Q: The target is the bacterial mRNA interferase YafQ: MTSKKTAKDKRAVLPRSSDYTKEFLADWQRLSRSGRYDMGKLKQVMMLIIANDEPLGAEWVDHALSGNQWKNCRELHVGGNFLLIYRIEPLSKFEMVVFVRTGTHSELFK

The starting nanobody, numbered sequentially, is: DVQLQESGGGLVQAGGSLRLSCAASGSISDFLDMGWWRQAPGKEREFVARIILSEITQLADSVKGRFTISIDSAENTLALQMNRLKPEDTAVYYCFALGSGEYWGQGTQVTVSS

Structure prediction before any mutation:
Amino acid sequence: MTSKKTAKDKRAVLPRSSDYTKEFLADWQRLSRSGRYDMGKLKQVMMLIIANDEPLGAEWVDHALSGNQWKNCRELHVGGNFLLIYRIEPLSKFEMVVFVRTGTHSELFK
Amino acid sequence: DVQLQESGGGLVQAGGSLRLSCAASGSISDFLDMGWWRQAPGKEREFVARIILSEITQLADSVKGRFTISIDSAENTLALQMNRLKPEDTAVYYCFALGSGEYWGQGTQVTVSS
Repeated sequence: MTSKKTAKDKRAVLPRSSDYTKEFLADWQRLSRSGRYDMGKLKQVMMLIIANDEPLGAEWVDHALSGNQWKNCRELHVGGNFLLIYRIEPLSKFEMVVFVRTGTHSELFK
Repeated sequence: DVQLQESGGGLVQAGGSLRLSCAASGSISDFLDMGWWRQAPGKEREFVARIILSEITQLADSVKGRFTISIDSAENTLALQMNRLKPEDTAVYYCFALGSGEYWGQGTQVTVSS
């Protein structure tokens, strides 16, 4: 039983809403059918992004993308050349994550 | 092609309970999202509950504390447990799944009498 609470302990971190682009849905289906990709690890990082309990660990190599095509997008590495591209959009009360693309570097950045 | 079939609707008195089930033709673990929407006569279809990535649940404010959404992996079904039902819960309830596209069931009627 904790006997004391600080002001930091009272702050709530709100989970994000989630949405998906049409391109992401197609990517998801293609990768799932191939059987060559660790879809479990992809789900794991997607859940971390939605939960928003803490910053992503350095192992994901999460970073911002540049260029108008990728405005407000971030990329991370699920493993090897297996990537996830997403963006965070503000809502009035909390944030929304939009999952934009997933796949190999060559598929996403031809 | 994914097919969804709802069951478990019916007539129940206010304060009662119902459990809806949604059977899918493919493995439900392959969907990104699954959930329930409802439509009352003369109203637009509204969100009720969803499970994201088979793990994260979200419920509409109007049903929080009364409804529970879950996946039964052994039966390959999505379930909605509805407790302390109110007449305002009367609607057709639709199962929804998101994978390579959007998939909807044909709906099951829930009627809550006062």

A: All structures and binding outcomes here are computed, not measured.

Q: I'm deciding whether to order the variant with Q58S in the binder's CDR2. How does it compare with the starting design?

A: Predicted binding improves, so it becomes the reference, the design to build on. Q58 only grazes the target's S17 and serine makes no lasting contact, leaving the gain unexplained.

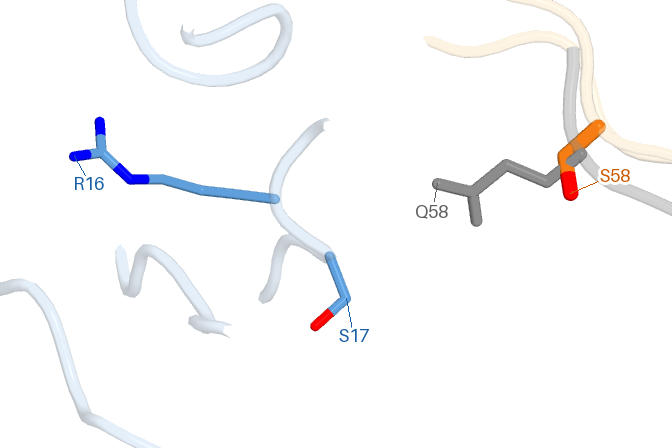
Q58S near target R16 and S17, with the old side chain gray, the new one orange and target residues blue. Each close-up shows one of several predicted models, with close polar atoms joined by dashes; the text follows the consensus of the predictions, so the two can differ.

Q: Does D30L in CDR1 undermine what the reference does well?

A: Yes, predicted binding falls sharply. A backbone hydrogen bond to target W28 gives way to leucine packing against target M39. Despite new contacts in CDR2, binder L53 and E55 leave target M47, and binder L98 leaves target Y20. The rearrangement apparently costs more than it gains.

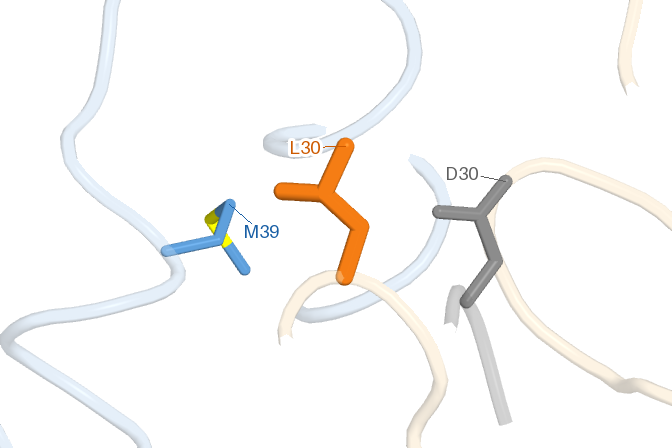
D30L beside target M39.

Q: Would L98I in CDR3 give me a better binder?

A: No, a far worse one is predicted. Leucine rests against target Y20 and L25, whereas the variant has no reliable pose. Contacts cannot explain why so conservative a substitution costs so much here.

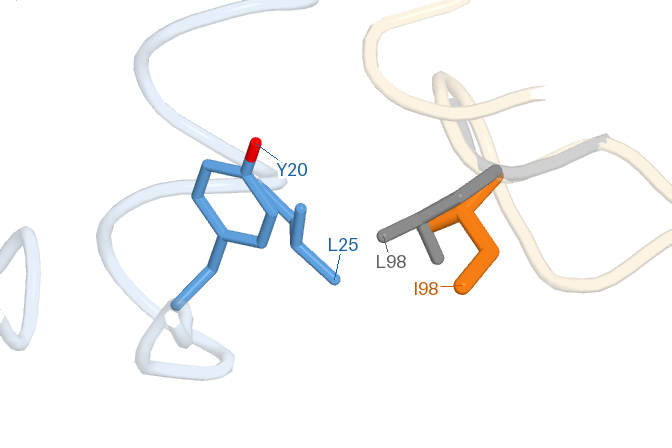
L98I overlaid on the reference pose, with target Y20 and L25.

Q: Is L32R/L98K better, worse or the same?

A: Far worse in the prediction, with no dependable pose. Binder L32 in CDR1 normally lies against target Y20, F24 and W28, and L98 against Y20 and L25. Charges probably suit this hydrophobic surface poorly, though neither substitution can be singled out.

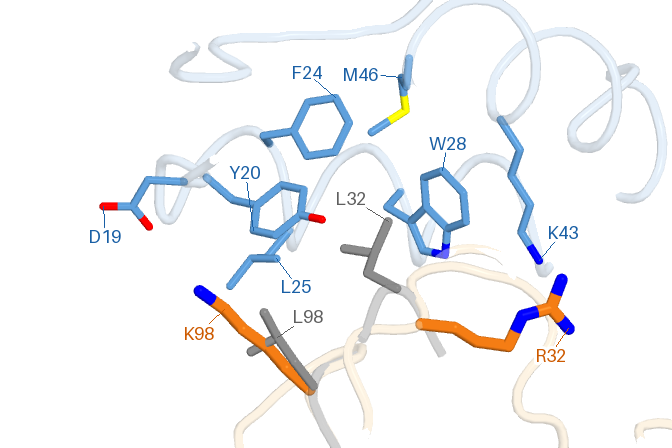
L32R/L98K overlaid on the reference pose, with target Y20, F24, L25 and W28.

Q: How does S29G/S54A, spanning CDR1 and CDR2, compare with the reference?

A: It is expected to bind more weakly. Binder position 29 loses its backbone hydrogen bond to target K43, position 54 stops brushing that lysine, and packing on target Y20 and Q29 dwindles. A new backbone bond to target R33 apparently cannot compensate. Glycine may loosen CDR1, but the substitutions are not separated.

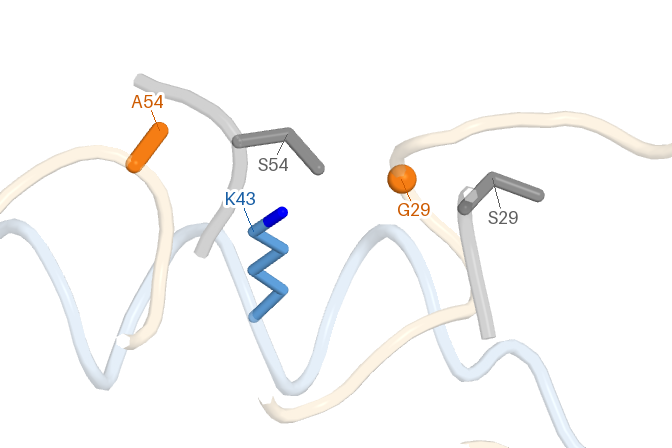
S29G/S54A near target K43.

Q: I'm considering G99Y/E102R in CDR3. Does binding improve or drop?

A: Predicted binding improves greatly, making this the reference. Glycine hardly reaches target L25, whereas tyrosine packs against the target's helical W28 and Q29, plausibly covering surface left bare before. Position 102 has no steady contact either way, and binder L98 loses target L25. The gain belongs to the pair.

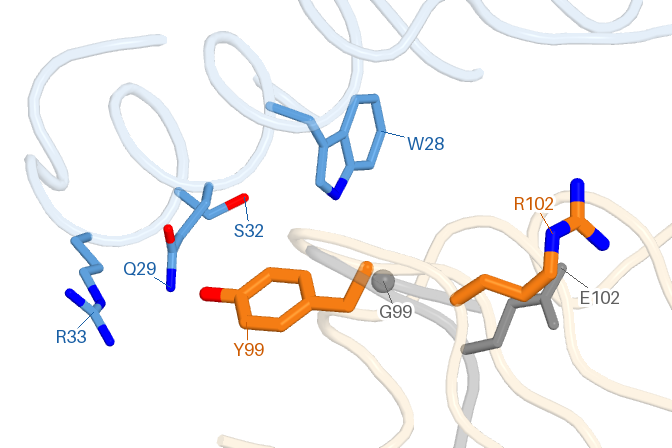
G99Y/E102R with target W28, Q29, S32 and R33.

Q: Does L98I undermine this reference?

A: No, it builds on it in the prediction and is kept. Isoleucine touches both target Y20 and L25, where leucine now reaches only Y20, and binder R102 gains a hydrogen bond to Y20's backbone. The same substitution fared badly earlier, so its fit seems to depend on the surrounding loop.

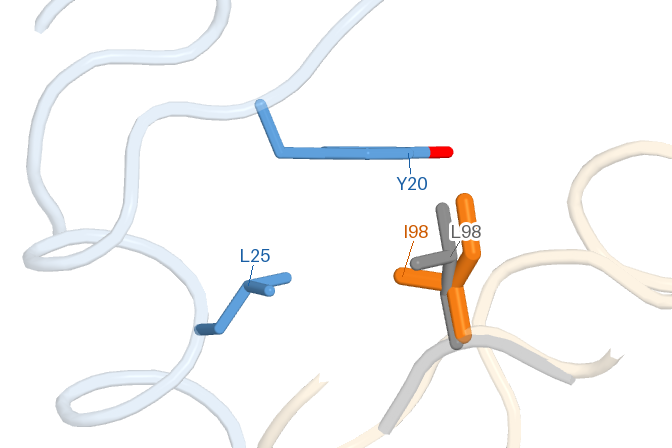
L98I against target Y20 and L25.

Q: Would D33E in CDR1 give me a better binder?

A: No, a roughly equivalent one is predicted, and the reference stays. Aspartate hydrogen-bonds to and packs against target Y20; the longer glutamate merely skims it and S18. Binder R50 loses its bonds to target S18, while binder L53 gains target W28, perhaps offsetting the losses.

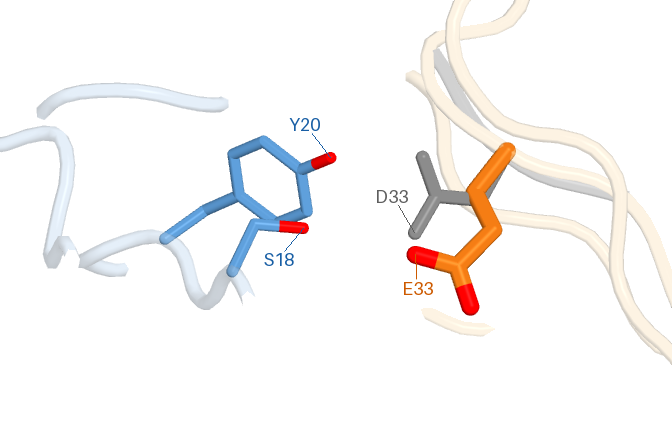
D33E near target S18 and Y20.

Q: Is S100Y in CDR3 better, worse or the same?

A: Much worse, as modelled. Serine sits against target Q29, while tyrosine yields no trustworthy pose. There may be too little room for a ring.

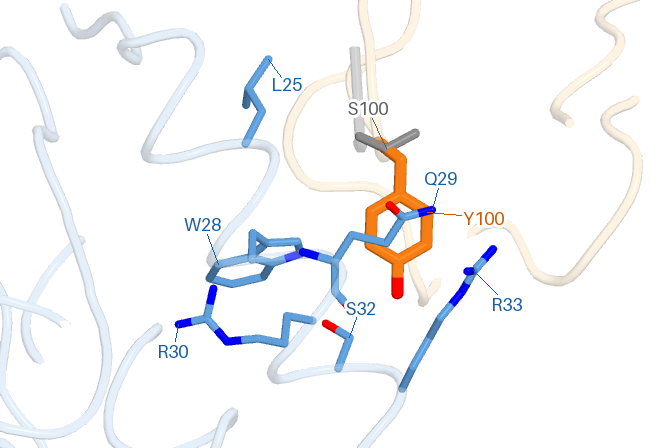
S100Y overlaid on the reference pose, with target W28, Q29 and R33.

Q: How does R50K in CDR2 compare with the reference?

A: It is predicted to bind more tightly and takes over as the reference. Arginine's hydrogen bonds to target S18 disappear and lysine holds no steady contact, but binder L53 gains packing on target W28. That packing may be worth more than the lost bonds.

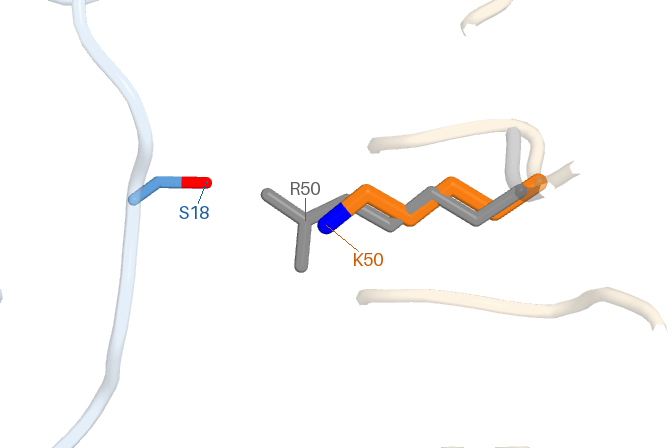
R50K near target S18.

Q: I'm thinking of ordering L53E/S100N, in CDR2 and CDR3. How does it fare against the reference?

A: Predicted binding drops steeply, and no convincing pose emerges. Binder L53 normally nestles against target W28, M46 and M47, and S100 against target Q29. Burying glutamate among those hydrophobic residues is probably costly, though asparagine may contribute too.

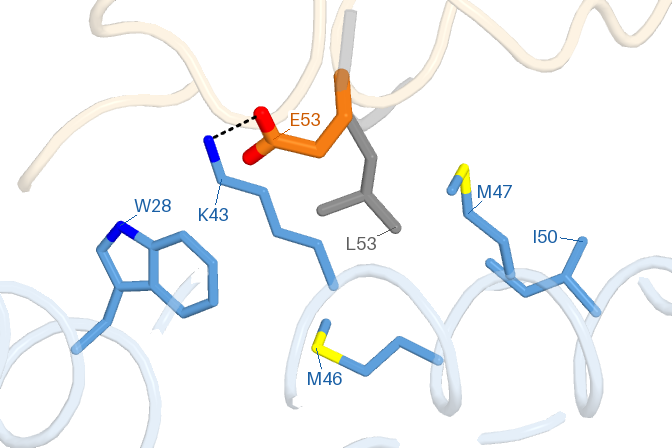
The L53E substitution with target W28, M46 and M47.

Q: Does I52Y in CDR2 undermine the reference?

A: Yes, predicted binding drops. Isoleucine lightly touches target S18, Y20 and I50. Tyrosine packs on I50, but binder I56 loses that contact and binder L53 loses target W28, despite a new hydrogen bond from binder S54 to target K43. The ring seems to displace its neighbours.

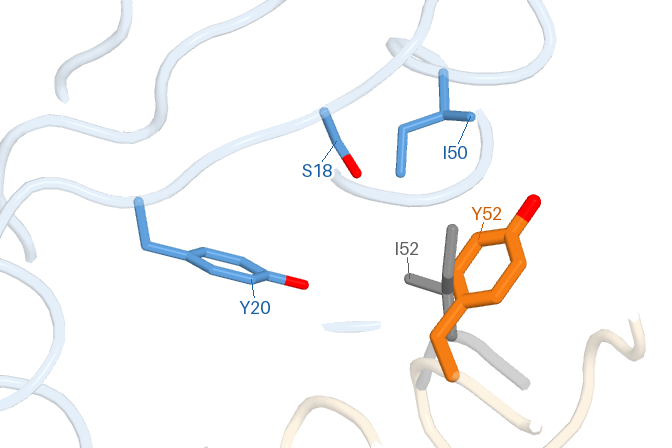
I52Y with target S18, Y20 and I50.

Q: Would L32F give me a better binder?

A: No, a worse one is expected. Phenylalanine keeps target Y20, F24 and W28 and adds L25 and M46. However, binder S29 and D30 lose their backbone hydrogen bonds, and binder L53 trades target W28 for K43. The extra bulk probably pushes CDR1 out of place.

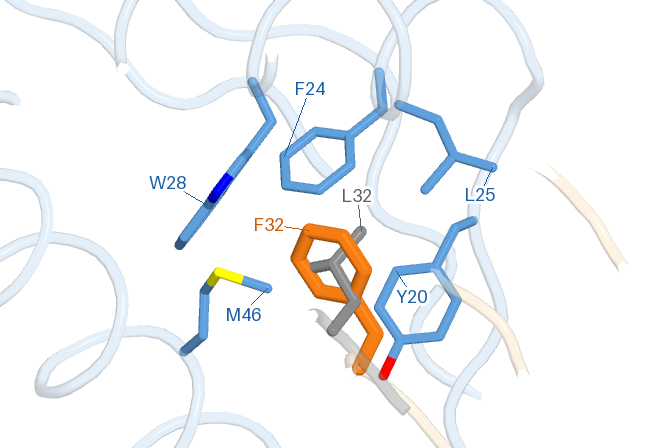
L32F among target Y20, F24, L25, W28 and M46.

Q: Is Y99L better, worse or the same?

A: Worse in the prediction. Tyrosine's packing on target W28 and Q29 dwindles to glancing contact with L25 and W28. Being hydrophobic is apparently insufficient without the ring's reach and flat face.

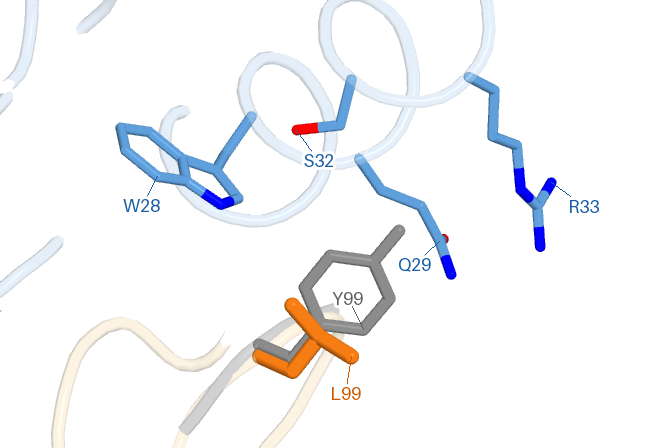
Y99L near target W28 and Q29.

Q: How does Y99A compare with the reference?

A: It is predicted to bind far more weakly. Alanine holds no steady contact in place of the packing on target W28 and Q29, and the pose shifts. Since binder R102 is still present, this suggests that tyrosine matters in its own right.

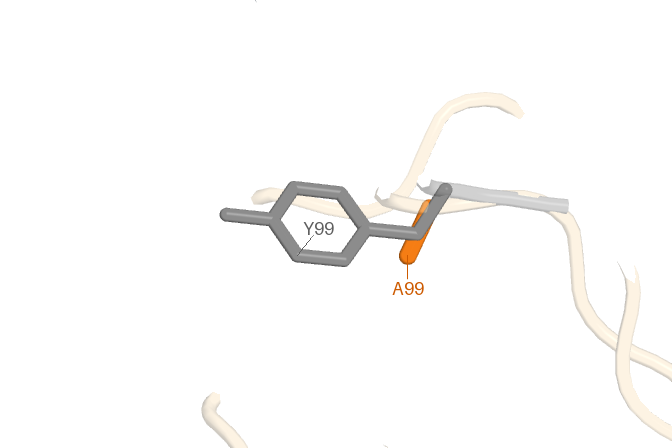
Y99A, with the reference binder overlaid on the variant's pose.

Q: I'm considering S29L. Does binding improve or drop?

A: Neither; predicted binding is about the same, so serine stays. The hydrogen bond to target K43 survives, presumably because it uses the binder's backbone, which leucine can present equally well.

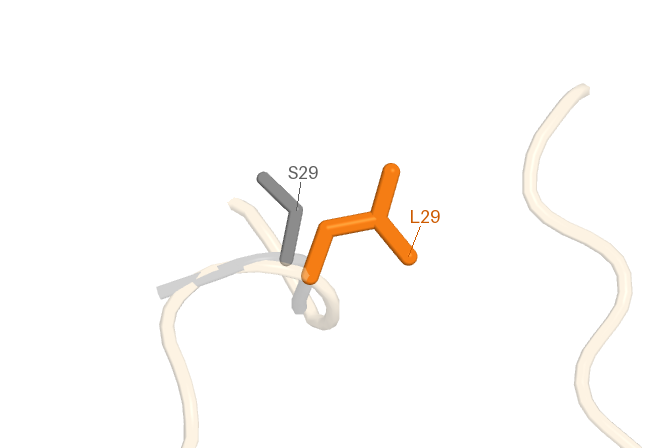
S29L in close-up.

Q: Does L32R alone undermine the reference?

A: Yes, severely, according to the prediction. The binder adopts a different pose, with arginine forming a salt bridge to target D19, touching Y20 and hydrogen-bonding to its backbone. Those contacts apparently cannot replace leucine's packing on target F24 and W28.

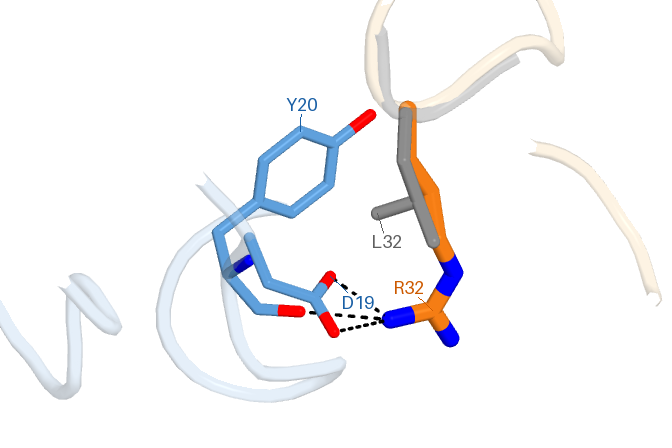
L32R with target D19 and Y20, the reference binder overlaid on the variant's pose.

Q: Would G101S in CDR3 give me a better binder?

A: No, an equivalent one is predicted, so glycine stays. Both residues only graze target L25. Binder R102 loses its hydrogen bond to the backbone of target Y20, at little apparent cost.

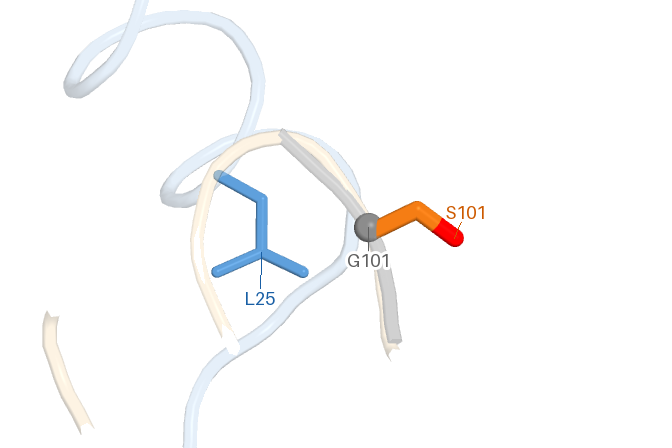
G101S near target L25.

Q: Which design is best overall?

A: The one carrying R50K/Q58S/L98I/G99Y/E102R, predicted to bind far better than the start, with a confidently modelled interface.

Its sequence is: DVQLQESGGGLVQAGGSLRLSCAASGSISDFLDMGWWRQAPGKEREFVAKIILSEITSLADSVKGRFTISIDSAENTLALQMNRLKPEDTAVYYCFAIYSGRYWGQGTQVTVSS

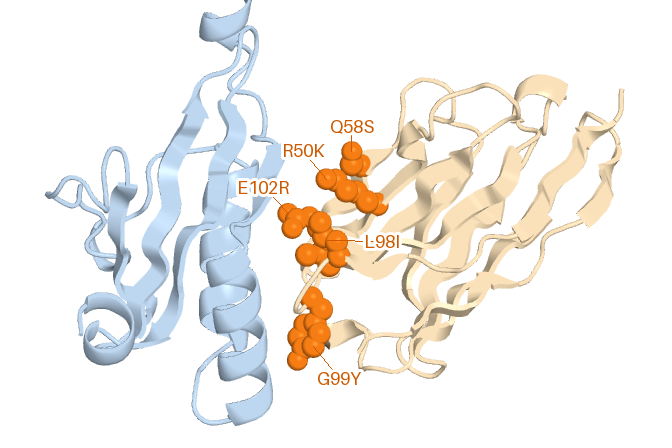
The final complex, with the target pale blue, the binder pale orange and the substituted side chains as orange spheres.

Q: What does this target want from a binder?

A: The predictions favor well-fitted hydrophobic side chains against the target's Y20 and its helical F24, L25, W28, M46, M47 and I50. On the binder, that means leucine at 32 and 53, isoleucine at 56 and tyrosine at 99, with isoleucine at 98 once Y99 and R102 are present.

Polar contacts surround this core: binder positions 29 and 30 make backbone hydrogen bonds to target K43 and W28, binder D33 bonds to target Y20, and binder R102 pairs with target D19 in the final model. Lysine is preferred to arginine at 50, and serine to glutamine at 58, though neither makes steady contact.

The predictions argue against charges in the hydrophobic core, rings at 32, 52 or 100, leucine at 30 and a smaller side chain at 99. They favor additional contacts chiefly when the existing packing stays in place.